Substitutions in a nanobody against a Thermodesulfobacteriota cytotoxin

Target, a Thermodesulfobacteriota cytotoxin (possibly one domain of it): MDSKRTKAFKSLFNNLPDNIKESARKQYKVFLENQSHPSLRRKQVGSTRNNRFKVYEVTICMGYRATYFRDEDVYVWFWIGTHDSFDKRY

Starting nanobody, numbered sequentially along the chain: QVQLQESGGGLVQPGGSLRLSCAASGSIDNIIEMGWYRQAPGKQRELVAAISFEGRTDYADSVKGRFTISRDNAKNTVYLQMNSLKPEDTAVYYCTADDVLRGVQYWGQGTQVTVSS

Co-folded model of the target and the binder:
């Protein structure tokens, strides 16, 4: 599994509270072991504007989510933050 | 905001070549794909070629083997090398860039390519 993180994702992650960063690291380990794990609540939330990539959301913890899109075998994480702030875009 | 500056269009004879360029500037850190669309008079806009952040390319069947998309990450510029041009390639060519964080697709103003004797 190849995972990449955008510059924006790294910045958003670095600005998270420490307890949220820890939850994100834990959920990423869960994701690596089983992308269908129930705690992830993974769902497709839309597609990129060009309709070429599906956008997925996973749950980090209460109130926090992260998103990625899949380019063939590469998972590209591009956003992490509060659930309300993301729903307005997708 | 992202600005796209296209260049390289023009008039060329069948069998000739052109190279289109598109330079991206502004808030480009979240562009995950750039590409070229074209629209001929009376026809729908169609994807010609795309190149992803990771360098994966995709082409319309009608141009495969004749057109090549490439990207210079240092210059934030994509190129479309168009060889063996046919009258059917005549169209306005638009550069696009897709910002995944903002959920927005940016479009250039277009450049005319005319393939005619």
């Amino acid at each position: 599994m190849d995972s990449k993180r955008t510059k924006a994702f790294k910045s958003l992650f670095n600005n998270l509270p420490d307890n949220i960063k820890e939850s994100a690291r834990k959920q990423y380990k869960v994701f690596l072991e089983n992308q269908s794990h129930p705690s992830l609540r993974r769902k497709q939330v839309g597609s990129t504007r060009n309709n070429r990539f599906k956008v997925y959301e996973v749950t980090i913890c209460m109130g926090y989510r992260a998103t990625y899109f899949r380019d063939e075998d590469v998972y590209v994480w591009f956003w992490i933050g509060t659930h309300d702030s993301f729903d307005k875009r997708y | 905001q992202v600005q796209l500056q296209e260049s390289g269009g023009g008039l060329v004879q069948p069998g000739g070549s052109l190279r289109l360029s598109c330079a991206a500037s502004g808030s480009i850190d979240n562009i995950i794909e750039m590409g070229w669309y074209r629209q001929a008079p009376g026809k729908q806009r169609e994807l010609v070629a795309a190149i992803s952040f990771e360098g994966r390319t995709d082409y319309a069947d009608s141009v495969k083997g004749r057109f090549t998309i490439s990207r210079d990450n240092a210059k934030n510029t994509v190129y479309l090398q168009m060889n063996s041009l046919k009258p059917e390639d005549t169209a306005v060519y638009y550069c696009t860039a897709d910002d995944v964080l903002r959920g927005v697709q940016y479009w250039g103003q277009g450049t005319q390519v005319t393939v005619s004797s």

All structures and binding changes here are computed predictions for each variant, not measurements.

1. The first variant is G103→Q, in CDR3, where the starting glycine only grazes target R49 and Y90. The thing to know about this substitution is that it leaves the predicted interaction about the same. The glutamine hydrogen-bonds to the backbone of target S47 and lies against R49, R89 and Y90. Other contacts go, including the salt bridge from binder D29 to target K7, so gains and losses may cancel. The starting design remains the reference.

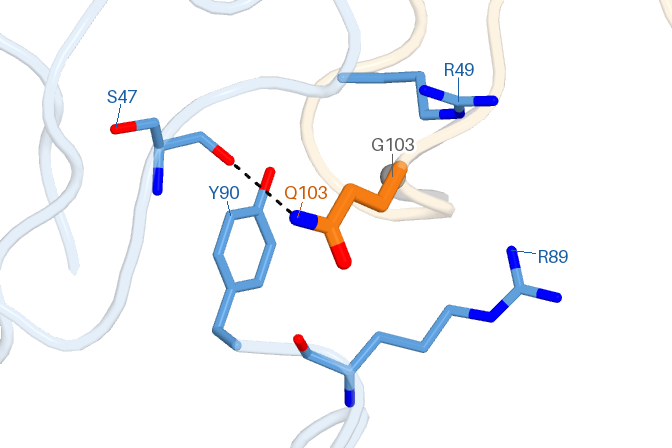
G103→Q near target S47, R49, R89 and Y90, with the old side chain gray, the new one orange and target residues blue. These views use one predicted model apiece and draw its polar contacts as dashes; the text counts only contacts that most of the models share.

2. Q105→Y replaces a CDR3 glutamine that rests against target R49. The predicted binding outcome, compared with the reference, is a large loss. The variant cannot be placed reliably on the target, so there are no new contacts to read. A rigid ring may fit poorly where a flexible amide sat, but that is a guess. Q105 stays.

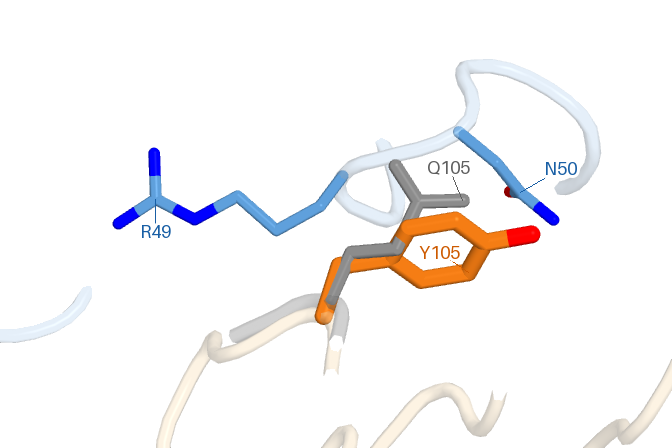
Q105→Y with target R49 and N50.

3. E33→F/D98→N changes two acidic residues. E33, in CDR1, forms a salt bridge with target R52, hydrogen-bonds to N50 and touches target F53, while D98, in CDR3, hydrogen-bonds to the side chain and backbone of target N50. Edited this way, the nanobody is expected to bind far less strongly, and it has no dependable docking position. Phenylalanine cannot make E33's polar contacts, which is a plausible cause, though the two substitutions are not separated. Neither is kept.

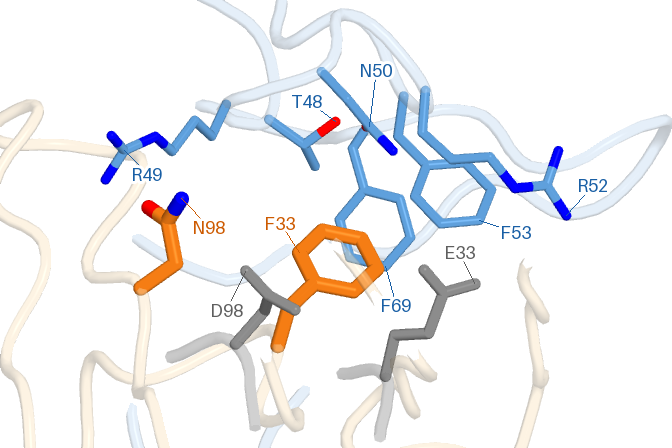
E33→F/D98→N beside target R49, N50, R52 and F53.

4. S52→R lengthens a CDR2 serine that hydrogen-bonds to target D71. Its modelled consequence for complex formation is essentially no difference. The arginine makes salt bridges with target D71 and E72, but it also approaches the like charge of target R52, and binder R56 gives up its bridge to D71 while picking up D73. The two binder arginines probably just share out the same acidic patch. The reference is unchanged.

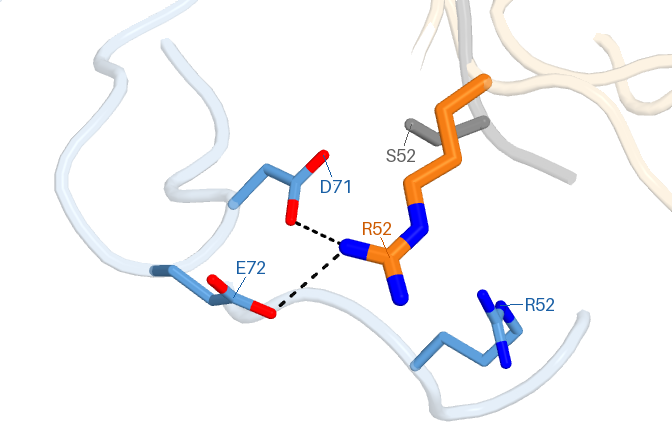
Binder S52→R with target R52, D71 and E72.

5. D29→W removes a CDR1 aspartate that sits against target K7 in a salt bridge. This substitution weakens the predicted interaction, and the complex becomes too uncertain to assign contacts. Trading a complementary charge for a bulky ring could explain it. That bridge also disappears in variant 1 with no net penalty, so the bulk may matter too. D29 stays.

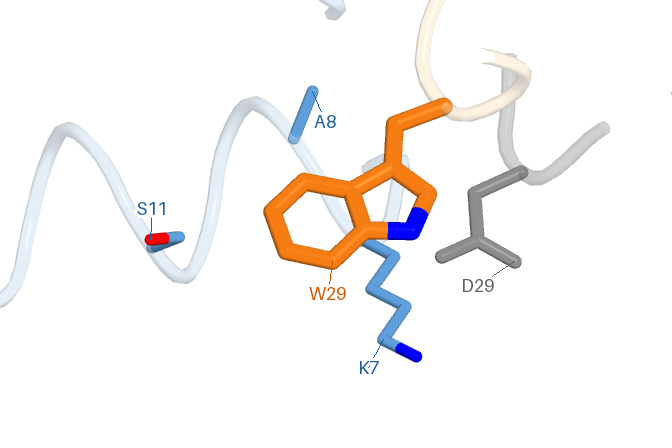
D29→W near target K7, A8 and S11.

6. R56→M/L101→I touches both CDR2 and CDR3. R56 forms salt bridges with target D71 and E72 while lying close to positively charged target R52. L101 leans on target W79, and its backbone hydrogen-bonds to R89. Against the reference, the computed outcome is a loss, with no trustworthy binding mode. Methionine gives up the charge pairing and isoleucine moves a branch closer to the backbone, and either could be responsible. Both are dropped.

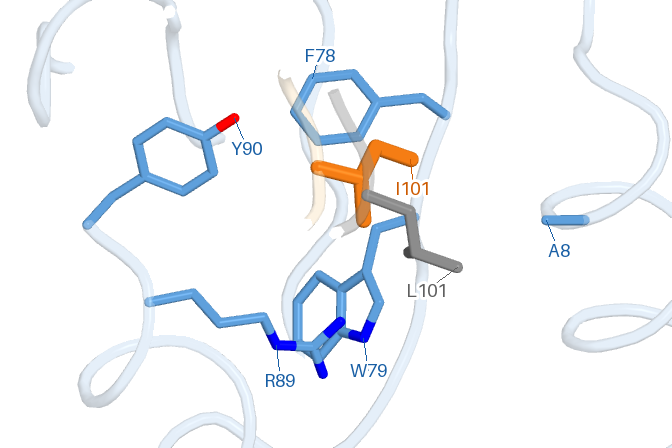
L101→I, laid onto the earlier design's pose, near target F78, W79, R89 and Y90.

7. D98→V changes, on its own, the CDR3 aspartate that hydrogen-bonds to target N50. With this substitution the nanobody is predicted to bind far more strongly. Valine loses the hydrogen bonds and instead nestles against target T48 and N50. A carboxylate is costly to strip of water, and those bonds may not have repaid the cost, whereas a small nonpolar group is easy to bury. The result also suggests that variant 3 did not suffer simply from losing this charge. D98→V becomes the reference.

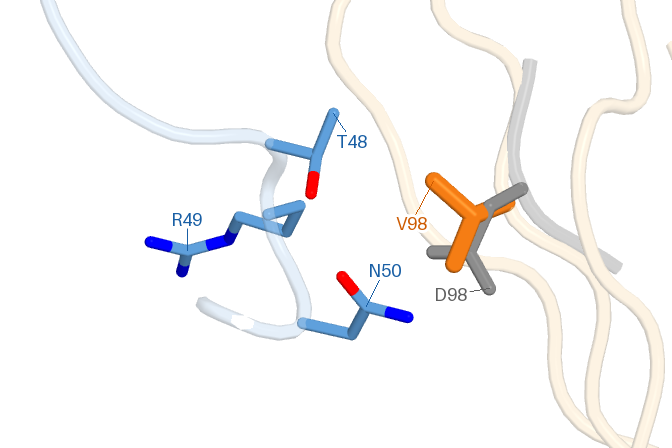
D98→V with target T48, R49 and N50.

8. R56→Y/V100→I replaces the arginine bridging to target D71 and E72, along with a CDR3 valine that contacts target F69 and F78 and makes a backbone hydrogen bond to Y90. The modelled consequence for complex formation is a gain. Y56 lies against D71 and E72 without bringing a positive charge near target R52, and I100 keeps the valine's partners with a slightly larger side chain. Binder E54 adds a backbone hydrogen bond to D71, while binder Q105 loosens from R49. Less repulsion and fuller hydrophobic contact are both plausible, and neither substitution can be credited alone. Both join the reference.

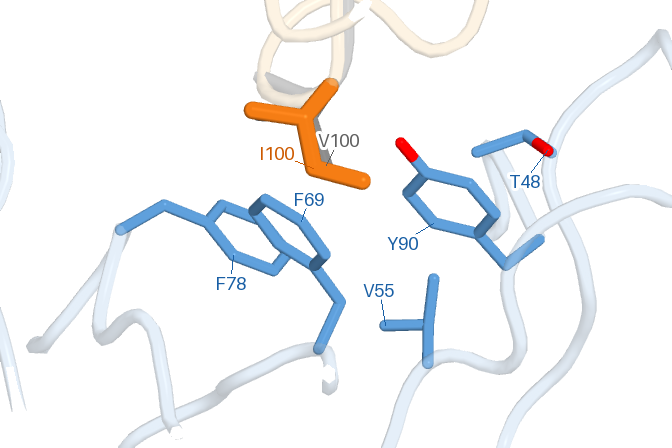
V100→I among target V55, F69, F78 and Y90.

9. F53→Y adds a hydroxyl to the binder's CDR2 phenylalanine, which in the current reference touches target V76 and hydrogen-bonds through its backbone to D71. The substitution leaves the predicted interaction about where it was. Tyrosine keeps both contacts and reaches target T6, but its hydroxyl finds no hydrogen-bond partner on the target, so the shared ring probably does the work. The reference keeps phenylalanine.

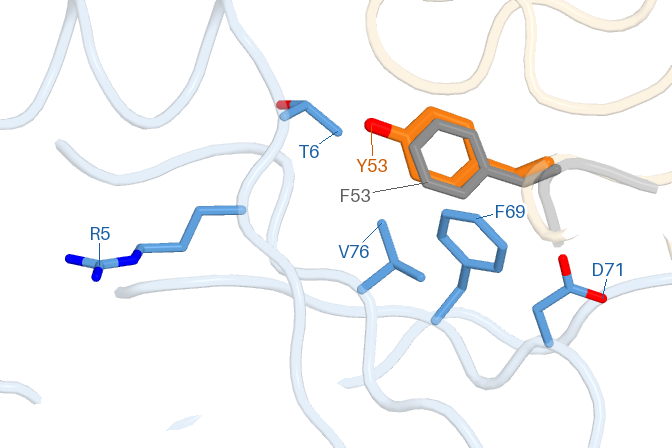
Binder F53→Y near target T6, F69, D71 and V76.

10. F53→Y/L101→I combines that same tyrosine with a change to the leucine that contacts target W79 and the R89 region through side chain and backbone, respectively. Relative to the reference, the predicted outcome is a loss. Y53 touches target T6, F69 and V76, and I101 touches F78, W79 and R89. However, the backbone hydrogen bond to R89 is gone, as is a salt bridge from binder E54 to target K4. Since F53→Y alone is neutral, suspicion falls on the isoleucine, whose branching may shift the loop. That would fit variant 6 too. Neither substitution is kept.

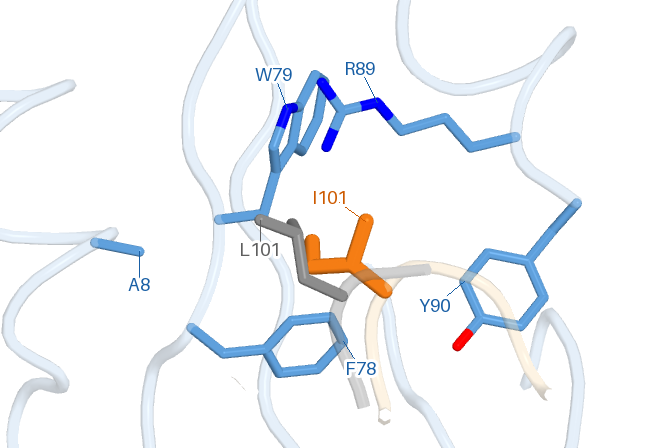
L101→I with target A8, F78, W79, R89 and Y90.

11. S52→Y/Q105→H replaces the serine bonded to target D71 and a glutamine that now only brushes target R49 and N50. So edited, the nanobody is expected to bind much less strongly, and no reliable complex emerges. A tyrosine could crowd the space by D71, and a ring at 105 has already fared badly in variant 2, so the blame cannot be assigned. The reference stands.

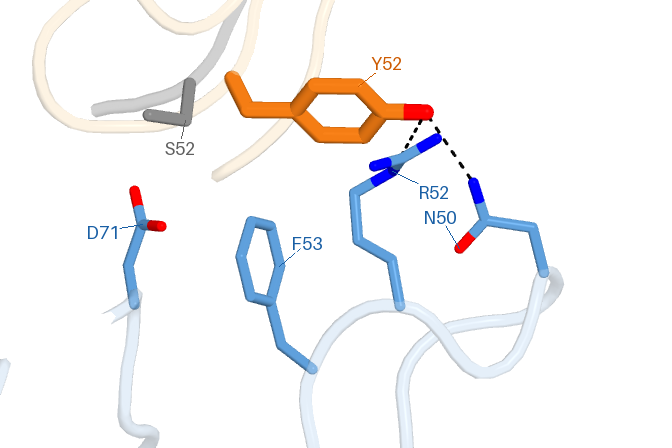
Binder S52→Y near target N50, R52, F53 and D71.

12. S52→T adds just a methyl group to the serine that hydrogen-bonds to target D71. The computed consequence for complex formation is a large loss. Threonine keeps the hydrogen bond and presses against target F53, but the nanobody shifts on the target. Binder E33 loses target N50 and R52, and both E33 and binder D58 now pair with target R49. Arginine is tolerated here in the starting design, so the trouble is probably branching next to the backbone more than overall size. S52 stays.

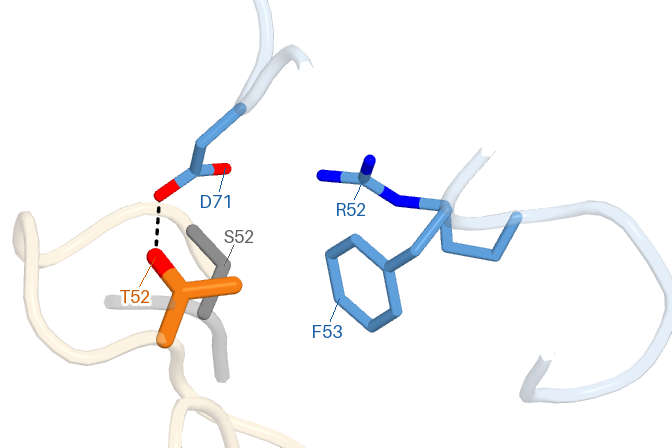
Binder S52→T with target R52, F53 and D71.

13. D99→L changes a CDR3 aspartate that has only a glancing contact with target Y90. This substitution greatly weakens the predicted interaction and leaves the binding mode unresolved. The contacts do not explain it, although the aspartate might help shape the loop. The aspartate-to-hydrophobe swap that helps at 98 does not transfer to its neighbor, and D99 is retained.

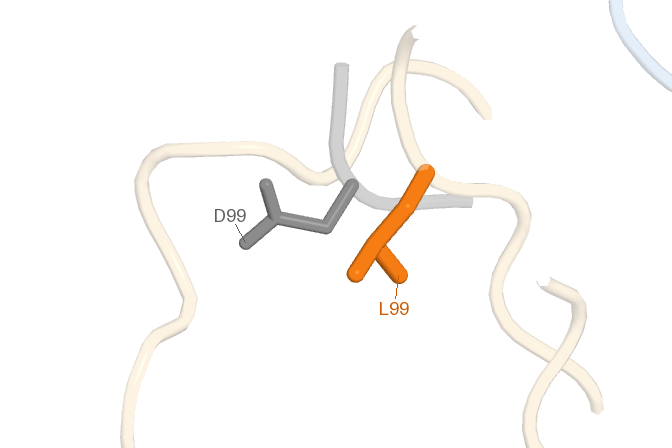
D99→L, with no target residue close enough to be drawn.

14. N30→I/L101→G alters a CDR1 asparagine that skims target T6 and A8, together with the leucine resting on target W79. Compared with the reference, the predicted outcome is a large loss, and the variant has no credible placement on the target. Glycine removes the hydrophobic side chain and makes the loop floppier, which seems the likelier cause, but N30→I is not tested alone. Both are discarded.

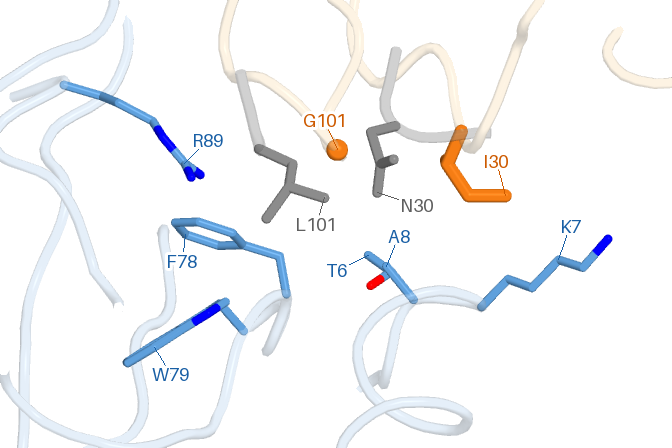
N30→I/L101→G, laid onto the earlier design's pose, near target T6, A8, F78, W79 and R89.

15. N30→Y/G103→L enlarges two residues at the margins of the interface: N30 lies loosely by target T6 and A8, and G103 by target R49, R89 and Y90. With these substitutions the nanobody is predicted to bind more strongly. Y30 settles against target A8 and F78, and L103 covers G46, S47 and T48. Binder F53 gains target F69, I100 gains V55 but loses its backbone hydrogen bond to Y90, and L101 lies against R89. Burying more surface is the likely benefit, though each substitution's share is unknown, and glutamine at 103 brought no gain earlier. This variant becomes the reference.

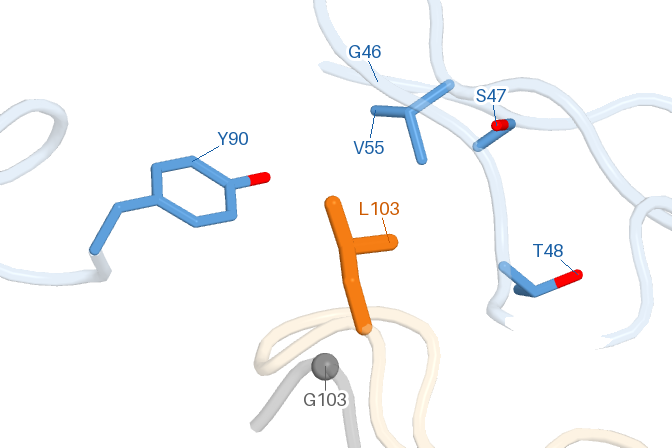
G103→L along target G46, S47 and T48, with V55 and Y90 nearby.

16. Y56→E/I100→R puts charges in place of the tyrosine against target D71 and E72 and the isoleucine against target V55, F69 and F78. The modelled consequence for complex formation is a large loss, with no well-defined complex. Glutamate would face acidic residues and arginine would enter a hydrophobic patch, so either could be enough. Neither is kept.

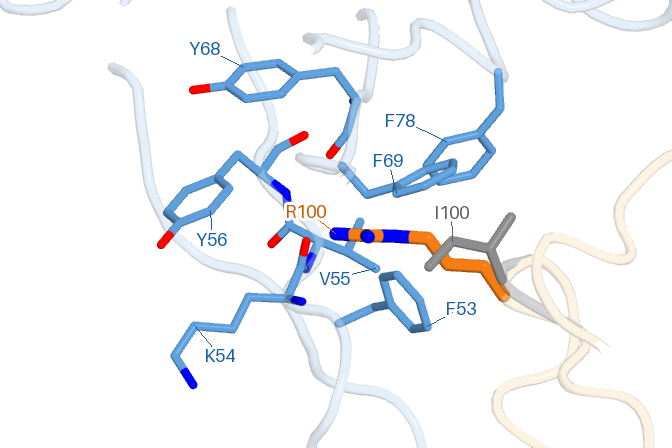
I100→R, laid onto the earlier design's pose, near target V55, F69 and F78.

The best design overall is variant 15, which carries N30→Y/R56→Y/D98→V/V100→I/G103→L. It has a confidently modelled interface and is predicted to bind far more strongly than the starting nanobody.

Final sequence: QVQLQESGGGLVQPGGSLRLSCAASGSIDYIIEMGWYRQAPGKQRELVAAISFEGYTDYADSVKGRFTISRDNAKNTVYLQMNSLKPEDTAVYYCTAVDILRLVQYWGQGTQVTVSS

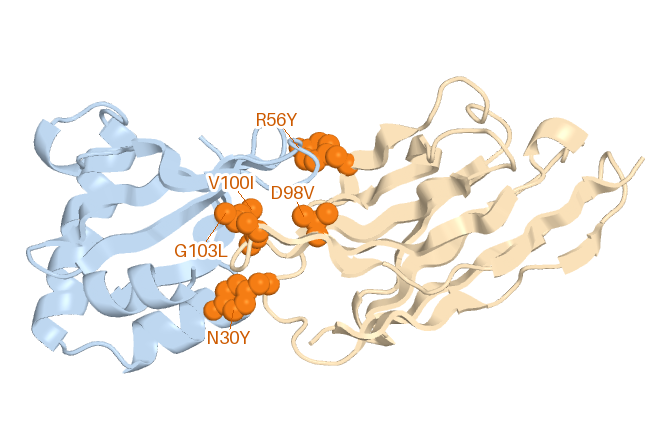
The whole final complex, with the target pale blue, the binder pale orange and side chains that differ from the start as orange spheres.

For this target, the predictions favor hydrophobic coverage flanked by a few well-placed polar contacts. Target V55, F69, F78 and W79 take aliphatic side chains from binder I32, I100 and L101, with binder rings at 30 and 53 extending the patch to target A8 and V76. Along target G46 to T48, the favored residues are nonpolar: valine at binder 98, the clearest single gain, and leucine at 103, supported only together with Y30.

On the polar side, the best model keeps binder E33 and D58 paired with target R52, and binder E54 with target K4. Target D71 and E72 are met by binder S52 and a neutral Y56, so these acids do not appear to need a positive partner.

The predictions argue against branching next to the backbone at binder 52 and probably 101, tyrosine at 105, and hydrophobic replacements for D29 or D99. With less certainty, because they come only from paired substitutions, they also disfavor losing E33, an acid at 56, a charge at 100 and glycine at 101.